# Mutating a minibinder against an Rrf2 family regulator

The target is a bacterial winged helix-turn-helix transcriptional regulator of the Rrf2 family. The binding site spans a lysine-rich helical surface and neighbouring loops, which an 87-residue minibinder meets mainly with its first two helices. All structures and outcomes here are computed, not measured.

Target sequence: MIITRATEYAIRAVLFMATQPRGETVLKKDICREQEITPAFLTKILQPLIKQGIVGSHRGIGGGFYLAKDPADITLLDVIKAEEGPIYLNLCLAEETNCNREPTCPVNRVWREARTQLLAVLDRYSFADLCRMGAEAQNAIICGATEQKDSSSR

Starting binder: GGEELREEVEEYLRSVNELLEEEGNVSEEDVEWFMRDLLEDVGGDEELLELVRDYIEENFENEEYRDIALRVLEEYIEEQRRRRRRQ

Here is the predicted structure of the unmutated complex.
Amino acid sequence: MIITRATEYAIRAVLFMATQPRGETVLKKDICREQEITPAFLTKILQPLIKQGIVGSHRGIGGGFYLAKDPADITLLDVIKAEEGPIYLNLCLAEETNCNREPTCPVNRVWREARTQLLAVLDRYSFADLCRMGAEAQNAIICGATEQKDSSSR
Amino acid sequence: GGEELREEVEEYLRSVNELLEEEGNVSEEDVEWFMRDLLEDVGGDEELLELVRDYIEENFENEEYRDIALRVLEEYIEEQRRRRRRQ
Repeated sequence: MIITRATEYAIRAVLFMATQPRGETVLKKDICREQEITPAFLTKILQPLIKQGIVGSHRGIGGGFYLAKDPADITLLDVIKAEEGPIYLNLCLAEETNCNREPTCPVNRVWREARTQLLAVLDRYSFADLCRMGAEAQNAIICGATEQKDSSSR
Repeated sequence: GGEELREEVEEYLRSVNELLEEEGNVSEEDVEWFMRDLLEDVGGDEELLELVRDYIEENFENEEYRDIALRVLEEYIEEQRRRRRRQ
């Protein structure tokens, strides 16, 4: 599985909105400036999240977006699934595949287990968790700690 | 003001056009959303509506996207005309 550019920026946009007061509209131009993307691209990548009720919008060029759910109720998996659809990890796990080895393929079982673990990890972290993790990483950098992995959360 | 909004409209149109040219996965629904988003701020401003029409006709190279965008624009103009008659 390779996260698309659309999904990457959708995650970043949701995380940015999650740093704001709950329900507050974040201007489209502010998200675009923070993420260095165009208004049309931002609008397109957020459409799946709007359809799933994760993000709401105030239309217009001068409008913006807001989280329609508490950040604690939005997991990283929720956003990835909305953007990418079902996560198969390998084609032999996809419903449409006609892999004739599937009933007897020992590797298929390993793929199923790997997918289960991947989904569990992605579902474990809410955007509230991610905001807290980002803030902790920023504090470590500010206090002169050199060794947390860098976080670009600000 | 009016000059600032005009610049914002032009910038938005440019960002849409760039996306249409560079992204292979823009749906008809996306184009409709872009147009509705843009037109929310344009309102009934006849000069801006004409600017939008001209930009689309001159710059949207893909005929399907251009046709969708123009259709949304014309529907919007008719809706605005209907609102004026009711006022």

Each variant is built on and compared with the template, the best design so far. Mutated residues belong to the binder, and their contact partners to the target.

## Ser15 to Val and Trp33 to Glu

Ser15, in helix 1, touches Thr38 and hydrogen-bonds to the Ala40 backbone. Trp33, in helix 2, covers Thr43, Gln47, Ile50 and Arg59. The variant scores far below the template and yields no reliable complex. Losing either the hydroxyl or the broad ring could be responsible.

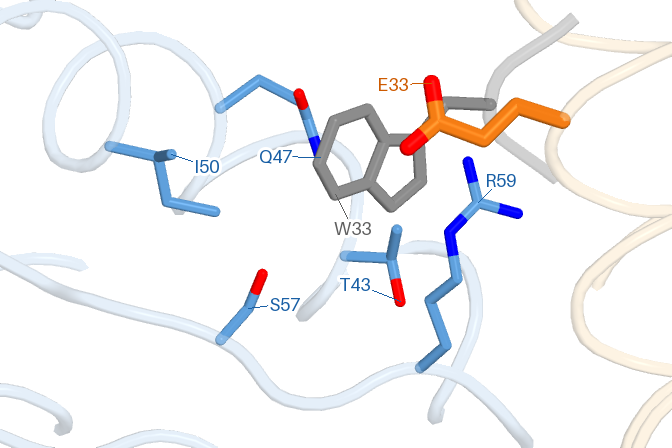
Trp33 to Glu beside target Thr43, Gln47, Ile50 and Arg59, with the old side chain gray, the new one orange and target residues blue. Dashes in these pictures mark polar contacts in a single prediction; a bond that most other predictions lack is treated as absent in the text.

## Leu19 to Met and Phe34 to Tyr

Leu19, in helix 1, contacts Ala40, Phe41 and Lys44, while Phe34, in helix 2, contacts Ala40, Thr43 and Lys44. The predicted effect is strongly negative. Binder placement becomes uncertain, so contacts cannot explain it, though tyrosine's hydroxyl may be hard to bury here.

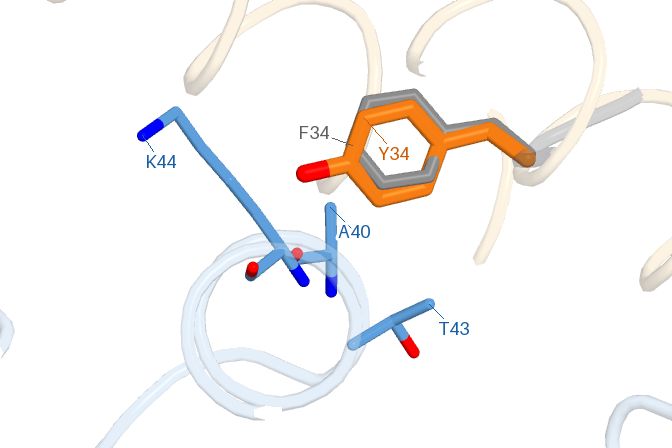
Phe34 to Tyr, overlaid on the template's pose, near target Ala40, Thr43 and Lys44.

## Glu8 to Tyr and Glu29 to Leu

Glu8, in helix 1, only grazes Ile61, and Glu29, in helix 2, forms a salt bridge with Lys51. This variant ranks much lower, again without a dependable binding mode. Leucine cannot pair with lysine's charge, which may contribute.

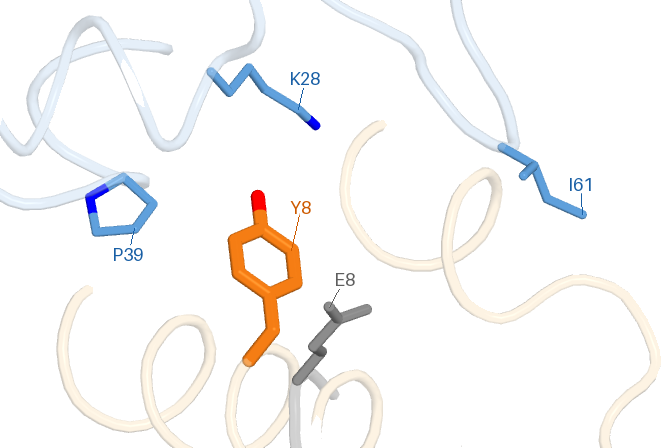
Glu8 to Tyr near target Lys28, Pro39 and Ile61.

## Glu11 to Tyr and Glu23 to Asp

Neither Glu11, in helix 1, nor Glu23, in the following loop, contacts the target consistently. The pair is predicted to be advantageous, and both mutations enter the template. Tyr11 rests against Pro39, and Asp23 forms a salt bridge with Lys44. Aromatic rings stack well on proline, and the shorter acid may hold its charge in place better; either could supply the gain.

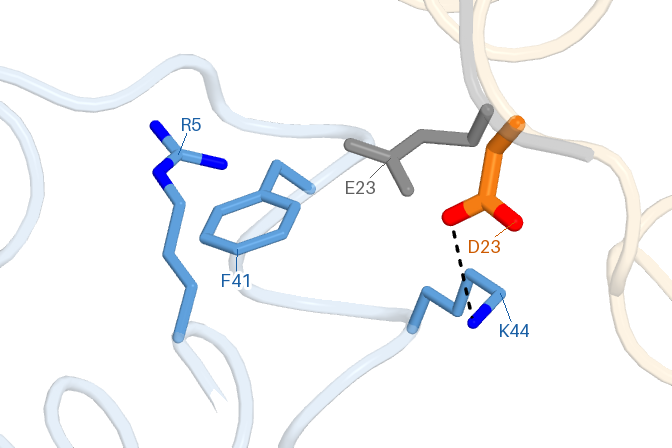
Glu23 to Asp near target Arg5, Phe41 and Lys44.

## Glu8 to Trp and Tyr12 to Glu

Glu8 still skims Ile61, while Tyr12, a helical turn away, lies against Pro39 and Ile61. The result is a far poorer predicted binder. Trp8 reaches Lys28, Lys29 and Pro39, and Glu12 pairs with Lys28 while still touching Pro39, but binder Asp37 loses its hydrogen bond to the target's Gly60 backbone. The new salt bridge may be poor compensation for Tyr12's ring.

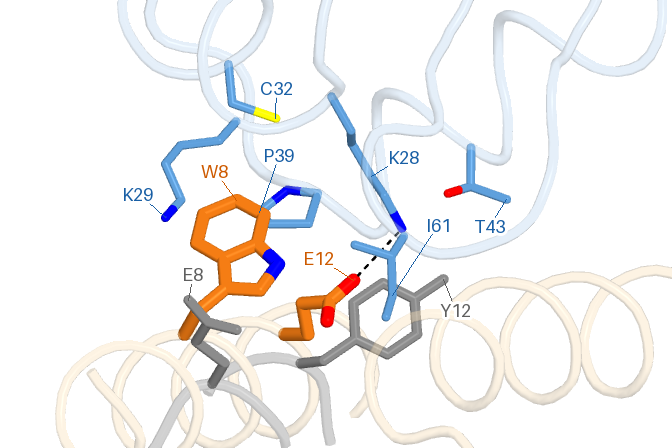
Tyr12 to Glu and Glu8 to Trp near target Lys28, Lys29, Pro39 and Ile61.

## Val16 to Thr and Asp30 to Glu

Val16, in helix 1, sits against Ala40, and Asp30, in helix 2, lightly brushes Lys44 and Gln47. The variant scores below the template. Glu30 gains a salt bridge with Lys44, but Thr16 keeps only marginal contact with Ala40, whose methyl group probably prefers a nonpolar neighbour.

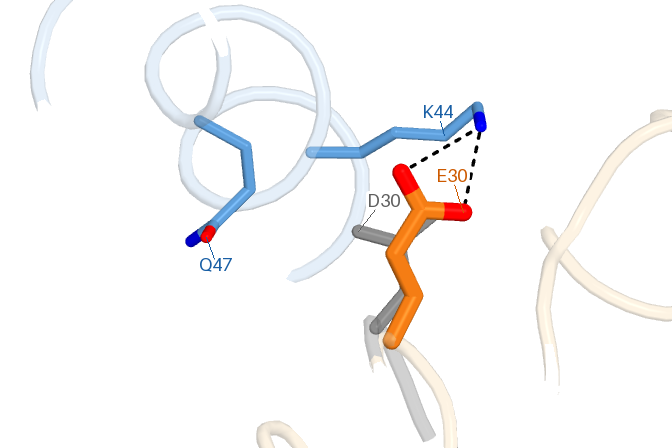
Asp30 to Glu beside target Lys44 and Gln47.

## Val26 to Glu and Asp30 to Glu

Val26, in the loop, touches Lys44, which Asp30 only just reaches. The predicted effect is negative. Both glutamates contact Lys44, and Glu26 forms a salt bridge with it. Since binder Asp23 already pairs with this lysine, further acids may simply crowd like charges together.

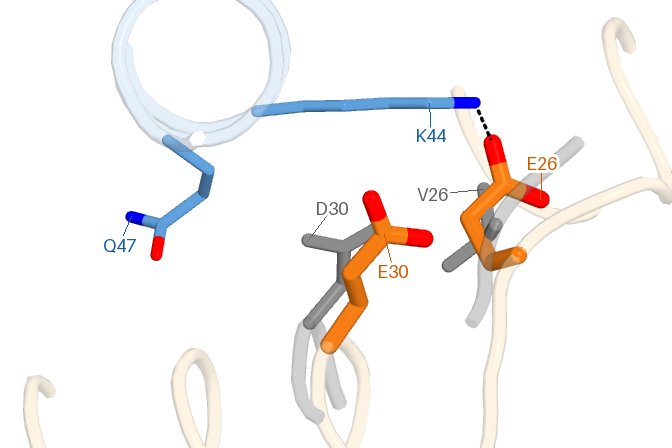
Val26 to Glu and Asp30 to Glu beside target Lys44 and Gln47.

## Asp23 to Glu and Trp33 to Phe

Asp23 holds its salt bridge to Lys44, and Trp33 spans Thr43, Gln47, Ile50, Ser57 and Arg59. Together the mutations are predicted to be severely damaging. Glu23 has no lasting partner, and Phe33 retains only Thr43 and Gln47. The lost charge pair and the smaller ring are both plausible causes.

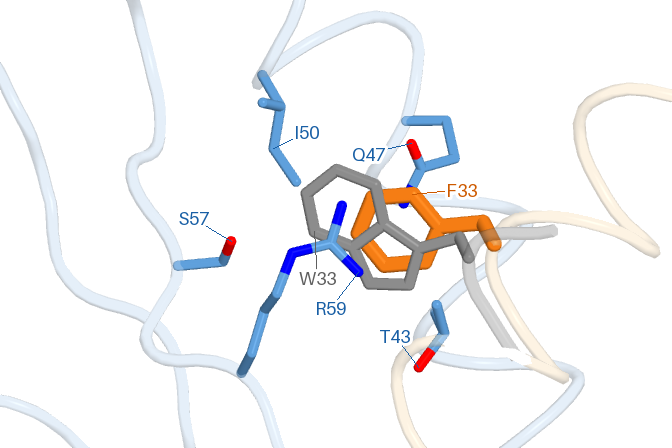
Trp33 to Phe beside target Thr43, Gln47, Ile50, Ser57 and Arg59.

## Glu8 to Asn and Asp30 to Ile

Both original residues make only glancing contacts, Glu8 with Ile61 and Asp30 with Lys44 and Gln47. The variant ranks higher and becomes the template. Asn8 remains peripheral, whereas Ile30 settles against Lys44 and Gln47. Covering the hydrocarbon stems of these polar side chains is the likelier benefit, although it is not tested alone.

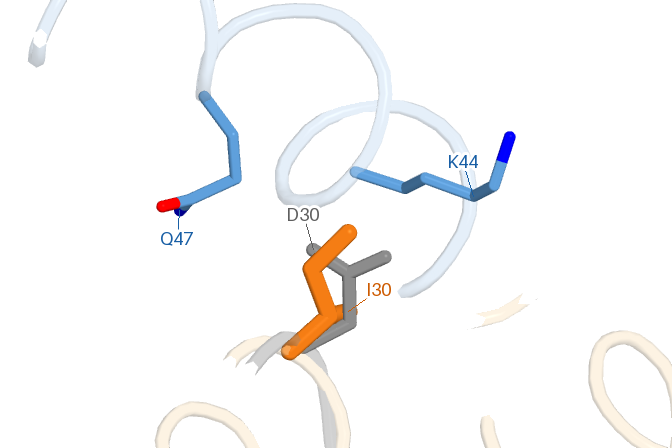
Asp30 to Ile beside target Lys44 and Gln47.

## Asn8 to Trp and Glu40 to Asp

Asn8 grazes Ile61, and Glu40, in helix 2, lies along Arg59 and Gly60. This combination scores far below the template. Trp8 meets Lys28, Lys29 and Pro39, while binder Val9 and Tyr12 leave Ile61. Asp40 forms a salt bridge with Arg59 but loses Gly60. The contacts offer no clear explanation for so large a drop.

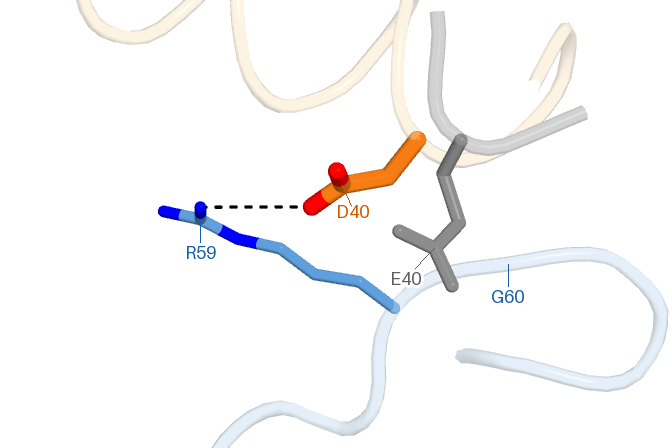
Glu40 to Asp beside target Arg59 and Gly60.

## Asn8 to Trp and Phe34 to Ile

Asn8 again starts at the edge of Ile61, and Phe34 touches Ala40 and Thr43. The variant is a better predicted binder, and both mutations are kept. Trp8 covers Lys28, Lys29 and Pro39, and Ile34 contacts Ala40, Thr43 and Lys44. Binder Tyr12 again leaves Ile61, touching Ala40 and hydrogen-bonding to Thr43.

Trp8 makes the same contacts in two unsuccessful variants, so its partner mutation appears decisive. Compact Ile34 may let the helices seat better, Asp40 may be harmful, or both.

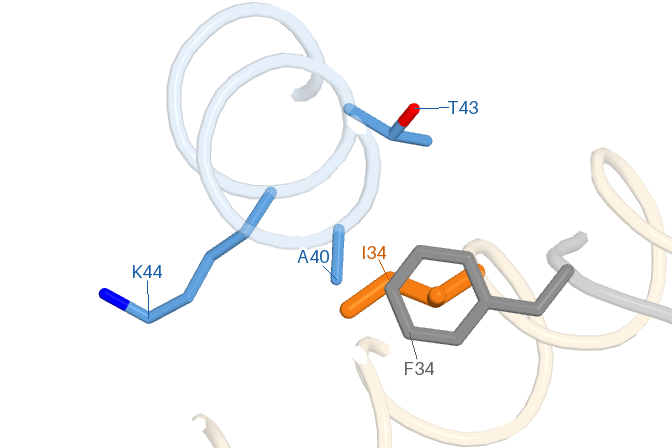
Phe34 to Ile beside target Ala40, Thr43 and Lys44.

## Gly2 to Glu and Ile30 to Thr

Gly2, near the N-terminus, has no regular partner, while Ile30 lies against Lys44 and Gln47. The mutations are predicted to be tolerated, ranking about level, and the template stays unchanged. Glu2 remains unengaged. Thr30 still touches Lys44 and hydrogen-bonds to Gln47, suggesting that a polar, beta-branched residue also fits.

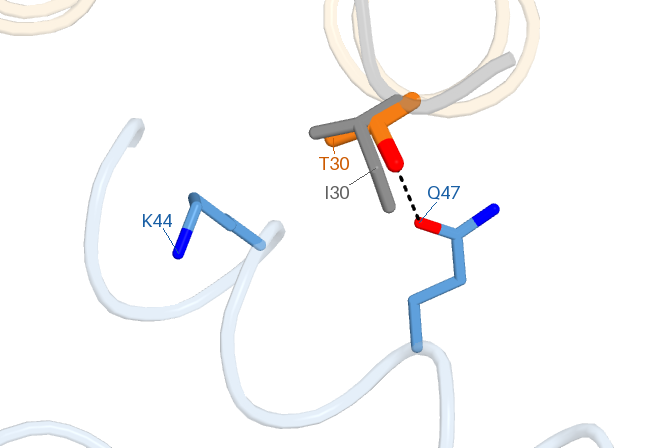
Ile30 to Thr beside target Lys44 and Gln47.

## Ile30 to Leu and Ile34 to His

Ile30 contacts Lys44 and Gln47, and Ile34 contacts Ala40, Thr43 and Lys44. The variant ranks far lower, and no trustworthy complex emerges. Histidine, like tyrosine earlier, may bring unwelcome polarity to position 34, though leucine's different branching could also matter.

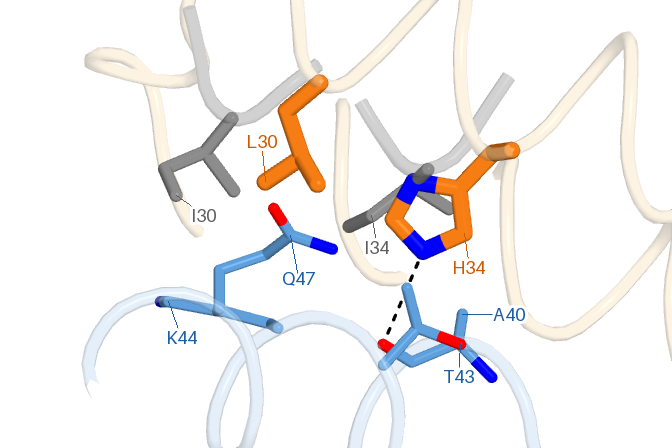
Ile34 to His and Ile30 to Leu near target Ala40, Thr43, Lys44 and Gln47.

## Val16 to Ala and Asp37 to Ile

Val16 touches Ala40, and Asp37, in helix 2, touches Thr43 and forms a salt bridge with Lys28. The pair is predicted to be damaging. Ile37 keeps both neighbours without the charge pairing. Ala16 scarcely reaches Ala40, which binder Tyr12 and Ile34 also leave. Looser packing and the missing charge may both contribute.

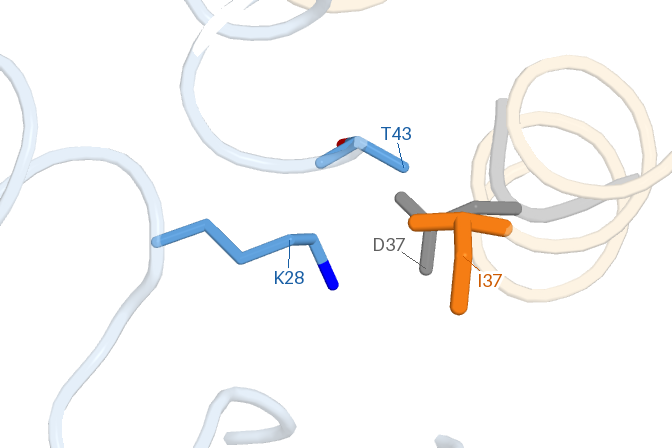
Asp37 to Ile beside target Lys28 and Thr43.

## Leu19 to Phe and Trp33 to Gln

Leu19 contacts Ala40 and Lys44. Trp33 covers Thr43, Gln47 and Ile50 and hydrogen-bonds to the Thr43 backbone. The predicted effect is strongly negative. Phe19 adds Phe41, but Gln33 loses Ile50 and the backbone bond. Binder Tyr12 and Ser15 also lose their hydrogen bonds to Thr43 and Ala40, respectively. The missing indole ring or the bulkier Phe19 may unseat the helices.

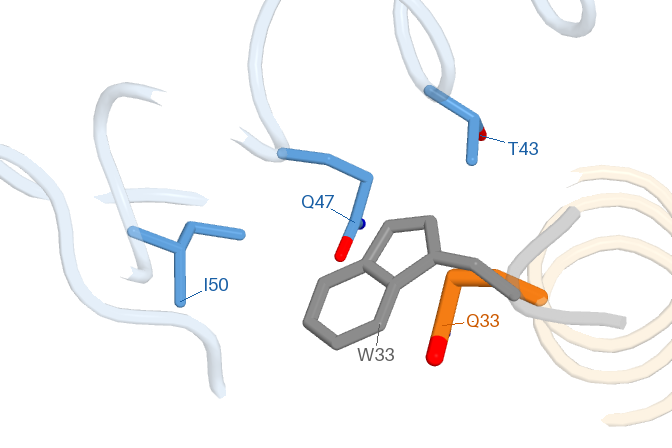
Trp33 to Gln beside target Thr43, Gln47 and Ile50.

## The final design and what the target wants

The best design carries Trp8, Tyr11, Asp23, Ile30 and Ile34. It ranks far higher than the start and has a confidently predicted interface.

Final binder: GGEELREWVEYYLRSVNELLEEDGNVSEEIVEWIMRDLLEDVGGDEELLELVRDYIEENFENEEYRDIALRVLEEYIEEQRRRRRRQ

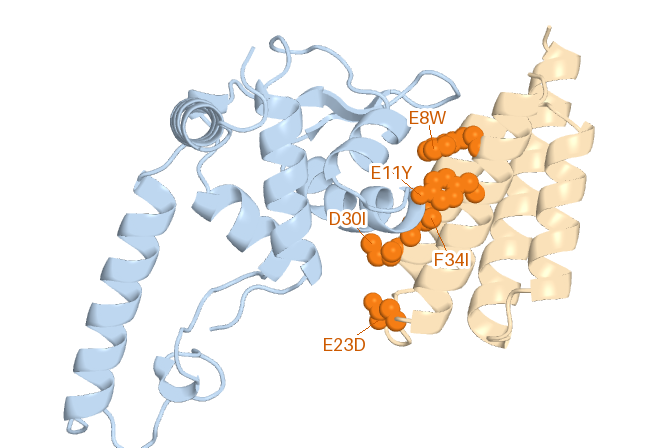
The final complex, with the target pale blue, the binder pale orange and side chains differing from the start as orange spheres.

The predictions favor broad coverage of the target helix running from Pro39 to Lys51. Binder Tyr11 and Tyr12 supply rings around target Pro39, joined by Trp8, which succeeds only alongside Ile34. Binder Val16, Leu19 and Ile34 provide aliphatic packing around target Ala40, whose backbone hydrogen-bonds to the hydroxyl of binder Ser15. Position 30 suits beta-branched isoleucine or threonine. Position 33 favors tryptophan, large enough to reach target Ile50; every variant replacing it ranks far lower.

Around this core, the predictions favor well-placed acids: binder Asp23 for target Lys44, Glu29 for Lys51, and Asp37 and Asp41 for Lys28, with Glu40 lying along Arg59. They argue against crowding more acids around target Lys44, shrinking or adding polarity to binder Val16, putting polar rings at position 34, and trading packing for a salt bridge. Because the mutations come in pairs, these individual preferences remain inferences.